# Reading a minibinder's interface with a nucleotidyltransferase domain

The starting design is a three-helix minibinder of 64 residues. It lies against a helix and nearby loops of its target, a nucleotidyltransferase domain-containing protein from Chitinophagaceae. All structures and outcomes here come from a structural model: they are plausible predictions, untested by experiment.

Target sequence: MTTQQTQILSQIKQSILAIDNNADVLLFGSRARGDFKEDSDWDILVLTENLVDNNLKRNISDNLFYLELDNAIAISTVIVNKKNWADNFKGYPLFFEVKKDGFYI

Starting design: MKRFRKSLKEIKKELGDEEAYAEFRELAGEVYEAYRGEITDENAEDLLIGILEEALREYEEENQ

The two are predicted to dock like this:
């Protein structure tokens, strides 16, 4: 992973933790696999201890919008409650993809 | 959000320097704050592109 990619991931993580300090933040998709193109989204999974409501979503999106502007990137987030993820997502392709290729950042 | 990223890169190229982009970026933040409550999963990319376009129009008006 390049220095620039590491710096971008660190900024994404810190932007999310500023809103939700206890969240787990994972990279998945092509950038986690290493088969990405320059224009590939940064696919981010946020696992929160909290209820996922519109305020949490908006606050995270606000911080990430400014990162997108600053780095000319596109960030796609999926925000899921940790218990809901563990209990209810095991049958979905996203869960398998994250387990196979995803990693904590 | 490939269209969003493409629009953003085109604007950065059009503005040409860091100071112009910084002023645009400030305007984009202001427009975003006005519209953030209207963003949904279904309209996000289109609305974000619209936000960039409005900010660019405002930048151009202020710097004519």
């Amino acid at each position: 992973m390049t220095t620039q990619q590491t710096q971008i991931l660190s900024q994404i993580k810190q932007s999310i933790l500023a809103i939700d300090n206890n969240a787990d933040v994972l990279l998945f998709g092509s950038r986690a696999r290493g088969d990405f193109k320059e224009d590939s989204d940064w696919d981010i999974l946020v696992l929160t201890e909290n209820l996922v409501d519109n305020n949490l979503k908006r606050n995270i999106s606000d911080n990430l919008f400014y990162l997108e502007l600053d780095n000319a990137i596109a960030i796609s987030t999926v925000i899921v409650n940790k218990k809901n993820w563990a209990d209810n997502f095991k049958g979905y392709p996203l869960f398998f993809e994250v387990k196979k290729d995803g990693f904590y950042i | 959000m490939k269209r969003f990223r493409k629009s953003l890169k085109e604007i950065k190229k059009e503005l040409g320097d860091e100071e112009a982009y910084a002023e645009f970026r400030e305007l984009a933040g202001e427009v975003y704050e006005a519209y953030r409550g209207e963003i949904t999963d279904e309209n996000a990319e289109d609305l974000l592109i619209g936000i960039l376009e409005e900010a660019l129009r405002e930048y151009e008006e202020e710097n004519q």

The binder's second helix follows the target helix, with Y21 and R25 near target L69 and D70, and Y32, E33 and R36 around target D62. From the first helix, F4 and L8 rest on target F65 and L69 respectively, while R5 and K9 reach the loop carrying target E38. The third helix places L48 against target F65.

Each step makes substitutions in the binder and is compared with the working design, the best one so far.

## The second helix and the core behind it

Step 1. What does Y32→L + L52→Y do?

Prediction: A large loss. Binder Y32 hydrogen-bonds to the side chain and backbone of target D62 and packs against D62 and F65. Leucine cannot supply those bonds, and the variant has no reliable placement on the target. A bulky tyrosine at 52, which only grazes target L69 as leucine, may also disturb the fold.

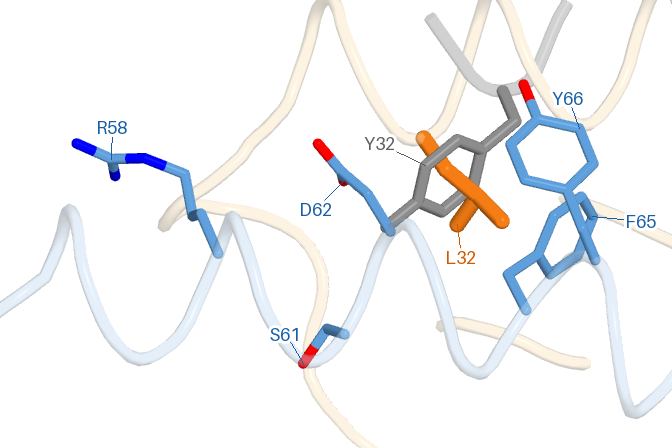
Y32→L, overlaid on the earlier pose near target D62 and F65, with the old side chain gray, the new one orange and target residues blue. Each close-up shows one of several predicted models, with close polar atoms joined by dashes; the text follows the consensus of the predictions, so the two can differ.

Step 2. How does E30→K + A55→G + R57→E fare?

Prediction: The loss is large. None of these positions steadily touches the target, before or after. Elsewhere, binder M1 loses its bond to target D41, F4 leaves target E68, and L8 reaches it. The contacts give no clear cause, though glycine at 55 could weaken the third helix.

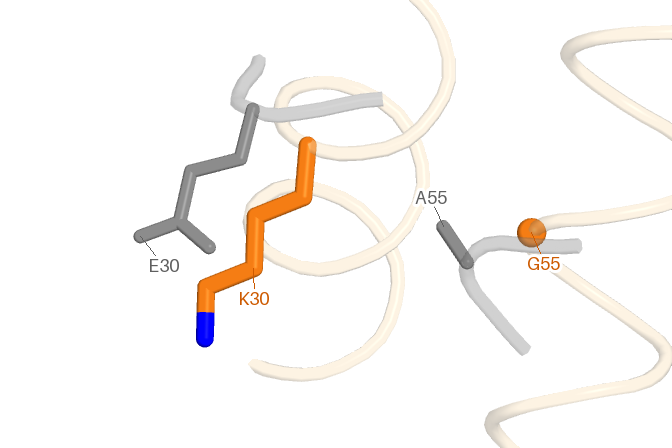
E30→K and A55→G, with no target residue close enough to draw.

Step 3. What follows from E33→L + L48→M?

Prediction: Another large loss. Binder E33 hydrogen-bonds to target Y66 but sits near the like charge of target D62, so leucine removes both a bond and a possible repulsion. Methionine replaces the leucine against target F65 with a more flexible chain. No dependable pose emerges to show which matters.

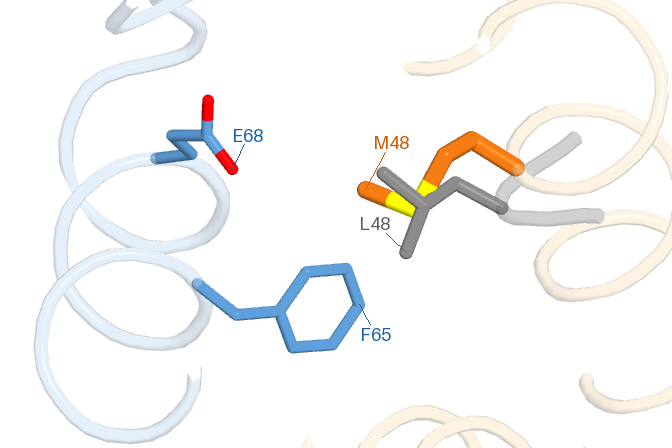
L48→M beside target F65 and E68.

Step 4. What about A28→V + Y32→T?

Prediction: This pair brings a large loss, and the binder's placement becomes uncertain. Threonine has a hydroxyl but is probably too short to reproduce the tyrosine's bonds to target D62. Valine adds a branch where binder A28 just brushes target F65 and L69, and both new residues suit helices poorly.

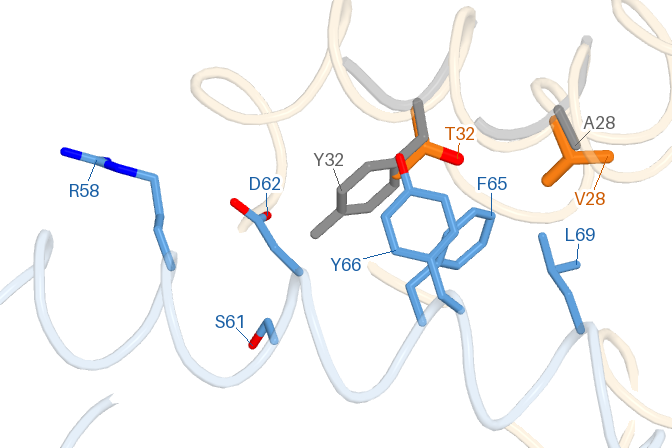
A28→V and Y32→T, overlaid on the earlier pose near target D62, F65 and L69.

Step 5. Where does A28→K + R36→N + I51→M lead?

Prediction: To a large loss, without a trustworthy pose. Binder R36 forms a salt bridge with target D62, which neutral asparagine cannot do. Lysine at 28 brings a long, charged chain toward hydrophobic target F65 and L69, while methionine reshapes a position at the fringe of F65. Any of these could contribute.

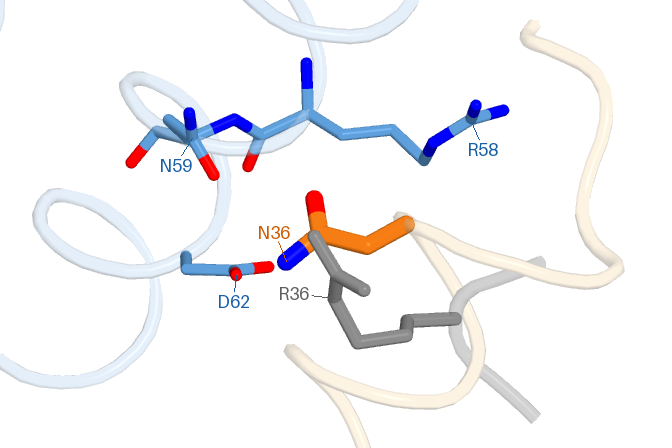
R36→N, overlaid on the earlier pose near target R58, N59 and D62.

Step 6. What is the effect of Y32→D + I51→M?

Prediction: The design suffers a large loss and finds no convincing pose. Aspartate gives up the ring against target F65 and would bring a negative charge toward target D62. The likely problem is again the missing tyrosine, although the methionine is never tested alone.

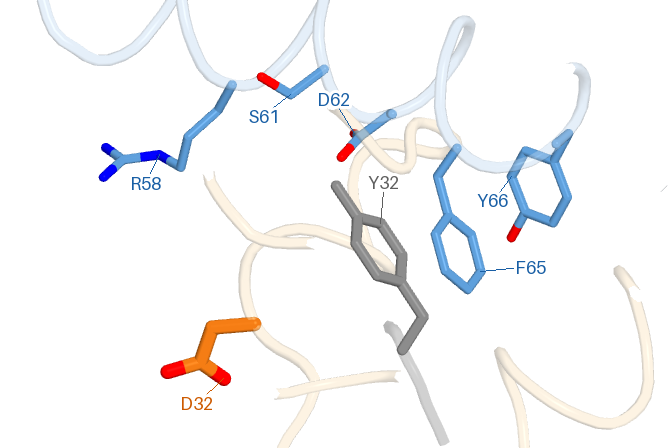
Y32→D, overlaid on the earlier pose near target D62 and F65.

## The edges of the site and the acidic loop

Step 7. How does M1→F + R36→H compare?

Prediction: It gives a large loss, with the placement unresolved. Binder M1 bonds to target D41 through backbone, which phenylalanine could in principle preserve. Suspicion therefore leans toward histidine, shorter than arginine and mostly uncharged, as a poor partner for target D62.

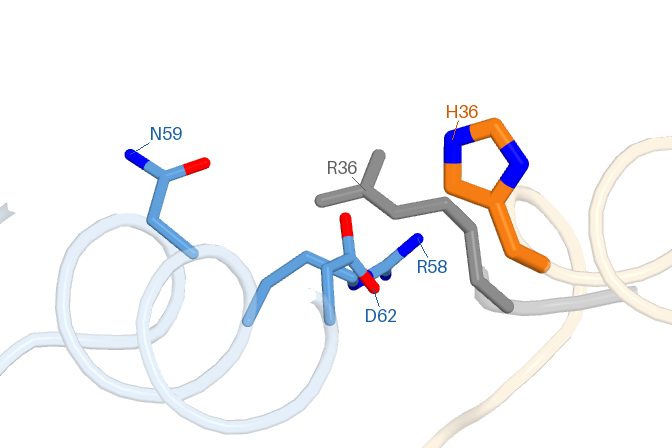
R36→H near target R58, N59 and D62.

Step 8. What comes of S7→A + G37→D + L48→K?

Prediction: A gain, and this becomes the working design. Binder D37 makes a salt bridge with target R58, where glycine had no steady contact. K48 keeps the packing on target F65 and adds a bridge to target E68, using both its hydrocarbon stem and its charged tip. Position 7 stays off the target. The new charge pairs plausibly explain the gain, but their shares are unknown.

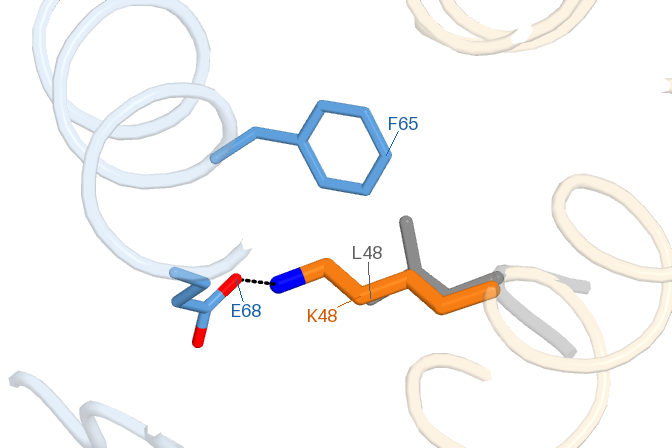
L48→K beside target F65 and E68.

Step 9. What happens with R25→F + Y32→L?

Prediction: A large loss results, with no credible pose. Binder R25 lies across target Y66 and L69 and pairs with D70; phenylalanine could pack there but has no charge. Leucine at 32 again removes the hydrogen bonds to target D62, a feature shared with step 1.

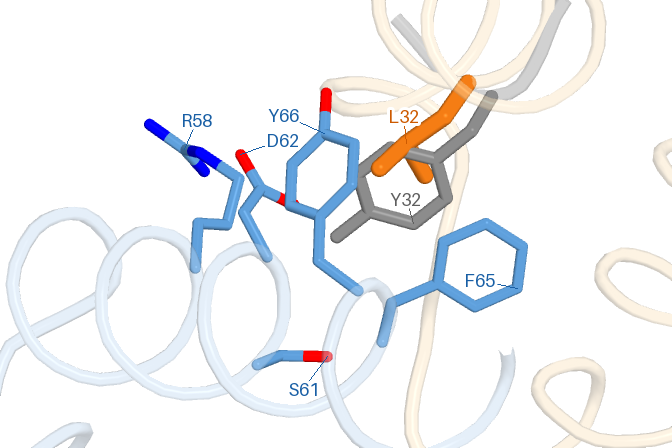
Y32→L near target D62, F65 and Y66.

Step 10. What does F4→L + R5→K bring?

Prediction: The loss is large, despite the similar chemistry. Binder F4 packs on target F65 and E68, whereas leucine only skims E68. Lysine at 5 keeps a hydrogen bond to the backbone of target E38 and still touches D39. However, it loses arginine's bridge to E38 and packing on I73, and approaches the positive target R31. Side-chain shape seems to count here.

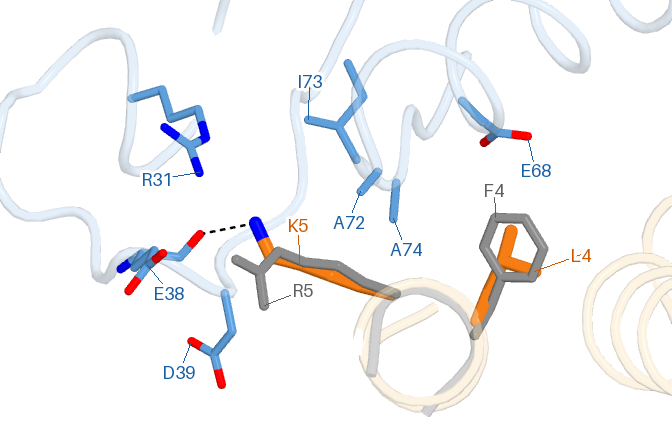
F4→L and R5→K among target R31, E38, D39, E68 and I73.

Step 11. What is the result of G16→S + A34→K?

Prediction: A gain, so both substitutions join the working design. Neither position has a steady target contact, before or after, but binder K12 now hydrogen-bonds to the backbone of target D70. The effect may be indirect, perhaps through the binder loop containing residue 16.

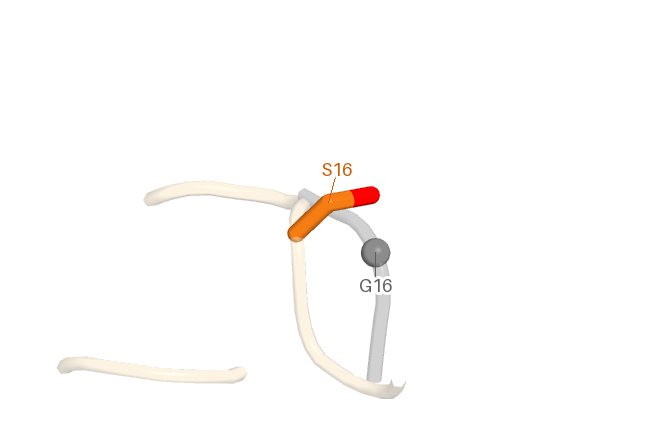
G16→S, with no target residue close enough to draw.

## Around target F65, L69 and D70

Step 12. How does R25→Y + L52→I turn out?

Prediction: Essentially no change, and the working design stays. Tyrosine keeps the packing on target Y66 and L69 but gives up the bridge to D70, while isoleucine remains marginal to the interface. Binder Y32 gains a bond to target S61, and Y21 loses packing on target L69. The D70 bridge appears dispensable in this combination.

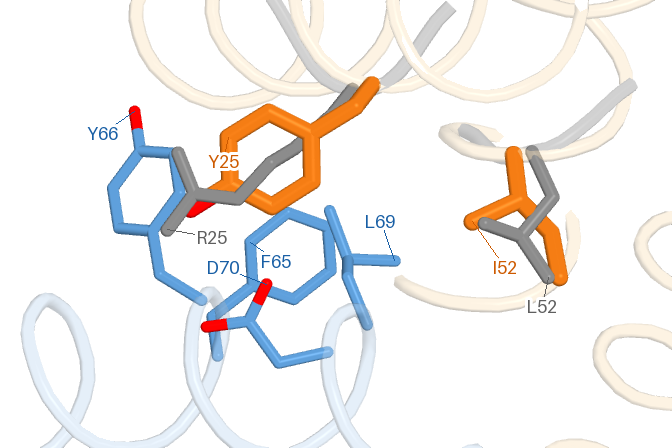
R25→Y and L52→I near target F65, Y66, L69 and D70.

Step 13. And F4→A + R25→K?

Prediction: Here the loss is large. Alanine at 4 no longer reaches target F65 or E68, and neighbouring binder R5 loses its bridge to target E38. Lysine at 25 retains the bridge to target D70 and packing on L69 but leaves Y66. As in step 10, shrinking residue 4 may loosen the first helix's hold.

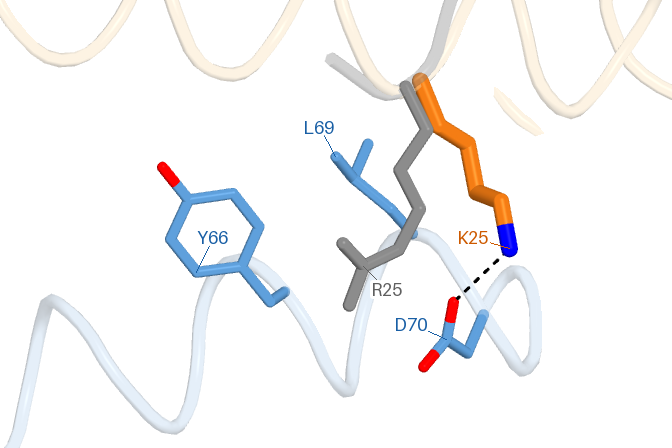
R25→K near target Y66, L69 and D70.

Step 14. What does R25→E + R36→K produce?

Prediction: A loss. Glutamate bonds to the backbone of target D70, but faces its negative charge and abandons the packing on Y66 and L69. Lysine at 36 keeps the bridge to target D62 while losing arginine's packing on R58 and D62. With steps 12 and 13, this suggests that residue 25 should cover the hydrophobic surface.

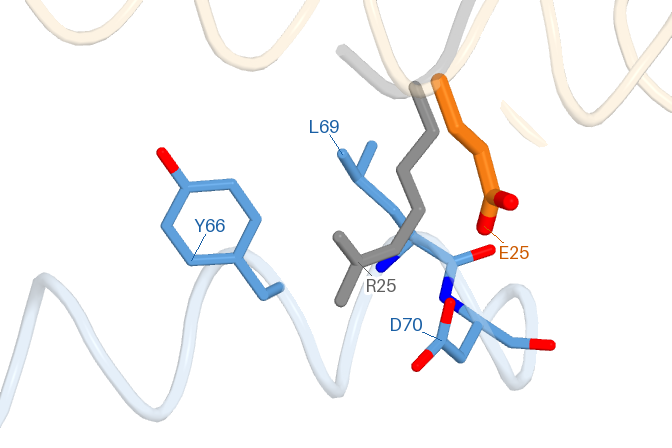
R25→E near target Y66, L69 and D70.

Step 15. How does F4→Y + V31→A + K48→F do?

Prediction: This combination also yields a loss. Tyrosine at 4 hydrogen-bonds to target E68 and packs on E68 and A74, but leaves F65. Phenylalanine at 48 still touches target F65 and forfeits the E68 bridge. Binder position 31 stays off the target, though shrinking it could affect the fold. The new hydrogen bond apparently does not offset what is given up.

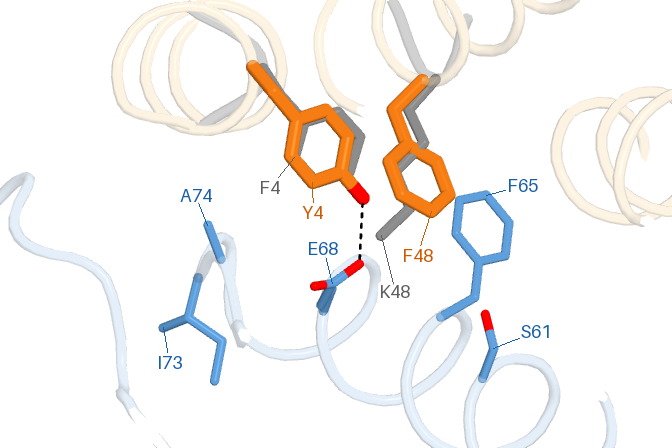
F4→Y and K48→F near target F65, E68 and A74.

## Around target R58 and D62

Step 16. What follows from E33→F + D37→E?

Prediction: A gain, carried into the working design. Phenylalanine removes the negative charge beside target D62 and packs on D62 and Y66. Residue 37 trades its bridge with target R58 for packing against it. The ring is an attractive explanation, though it is not isolated. Removing the charge alone may not suffice, since leucine at 33 was part of the loss in step 3.

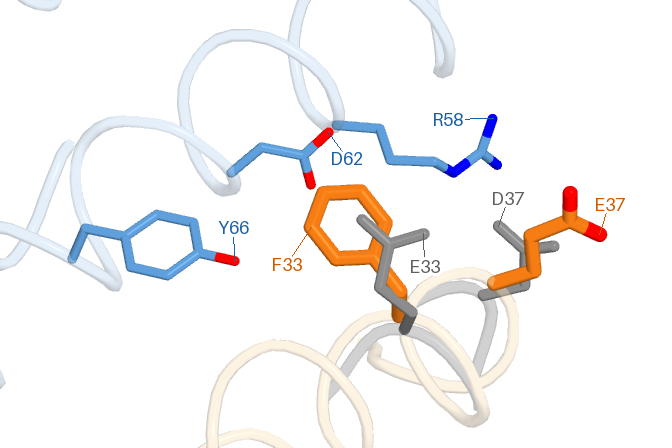
E33→F and D37→E near target R58, D62 and Y66.

Step 17. What about R36→S + L47→F + K48→L?

Prediction: A large loss. Serine hardly reaches target R58 and drops the bridge to D62. Leucine at 48 keeps contact with target F65 but cannot pair with E68, and position 47 remains off the target. Binder E37 now forms a bridge to target R58, which seems too little compensation.

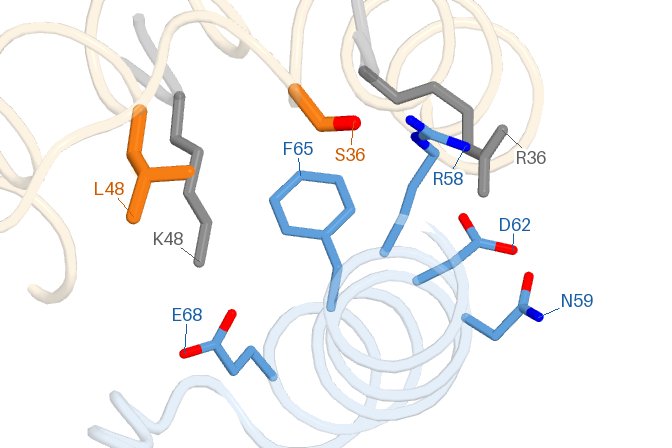
R36→S and K48→L near target R58, D62, F65 and E68.

Step 18. What does Y21→Q + A28→L + R36→E do?

Prediction: The outcome is a large loss, with no reliable pose. Glutamine removes the tyrosine that packs on target L69 and bonds to its backbone. Leucine may crowd the spot where binder A28 meets target L69. Glutamate at 36 could attract target R58 but would repel D62. These effects cannot be separated.

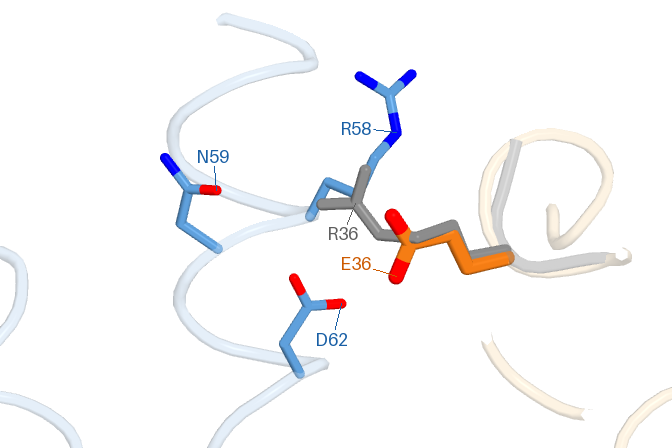
R36→E, overlaid on the earlier pose near target R58, N59 and D62.

## What this target wants from a binder

The best design overall comes from step 16 and carries S7→A + G16→S + E33→F + A34→K + G37→E + L48→K. It shows a large predicted gain over the start, with a confidently modelled interface.

Final design: MKRFRKALKEIKKELSDEEAYAEFRELAGEVYFKYREEITDENAEDLKIGILEEALREYEEENQ

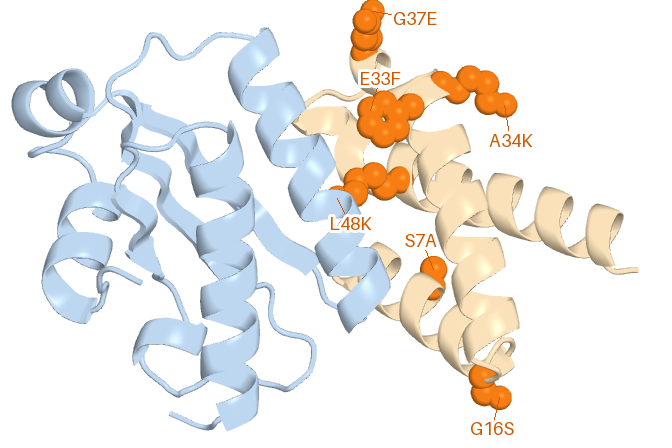
The final complex, with the target pale blue, the binder pale orange and side chains that differ from the start as orange spheres.

The predictions favor covering target F65, Y66 and L69 while pairing with the acidic residues around them. Binder Y32 appears central, offering a ring to target F65 and hydrogen bonds to D62. Beside it, they favor arginine at 36 to pair with target D62, phenylalanine at 33 against target Y66, and an acidic residue at 37 toward target R58. Lysine at 48 serves both target F65 and E68.

In the first helix, the favored residues are F4 against target F65 and R5 reaching the E38 loop. Binder L8, Y21 and a small A28 surround target L69. Position 25 appears to need a broad side chain across target Y66 and L69, with arginine or tyrosine both plausible.

The predictions argue against replacing binder Y32, shrinking F4, removing the positive charge at 36 or 48, enlarging A28, or pointing acidic groups at target D62 or D70. Positions away from the target can also matter. Because every step combines substitutions, each of these preferences remains an inference.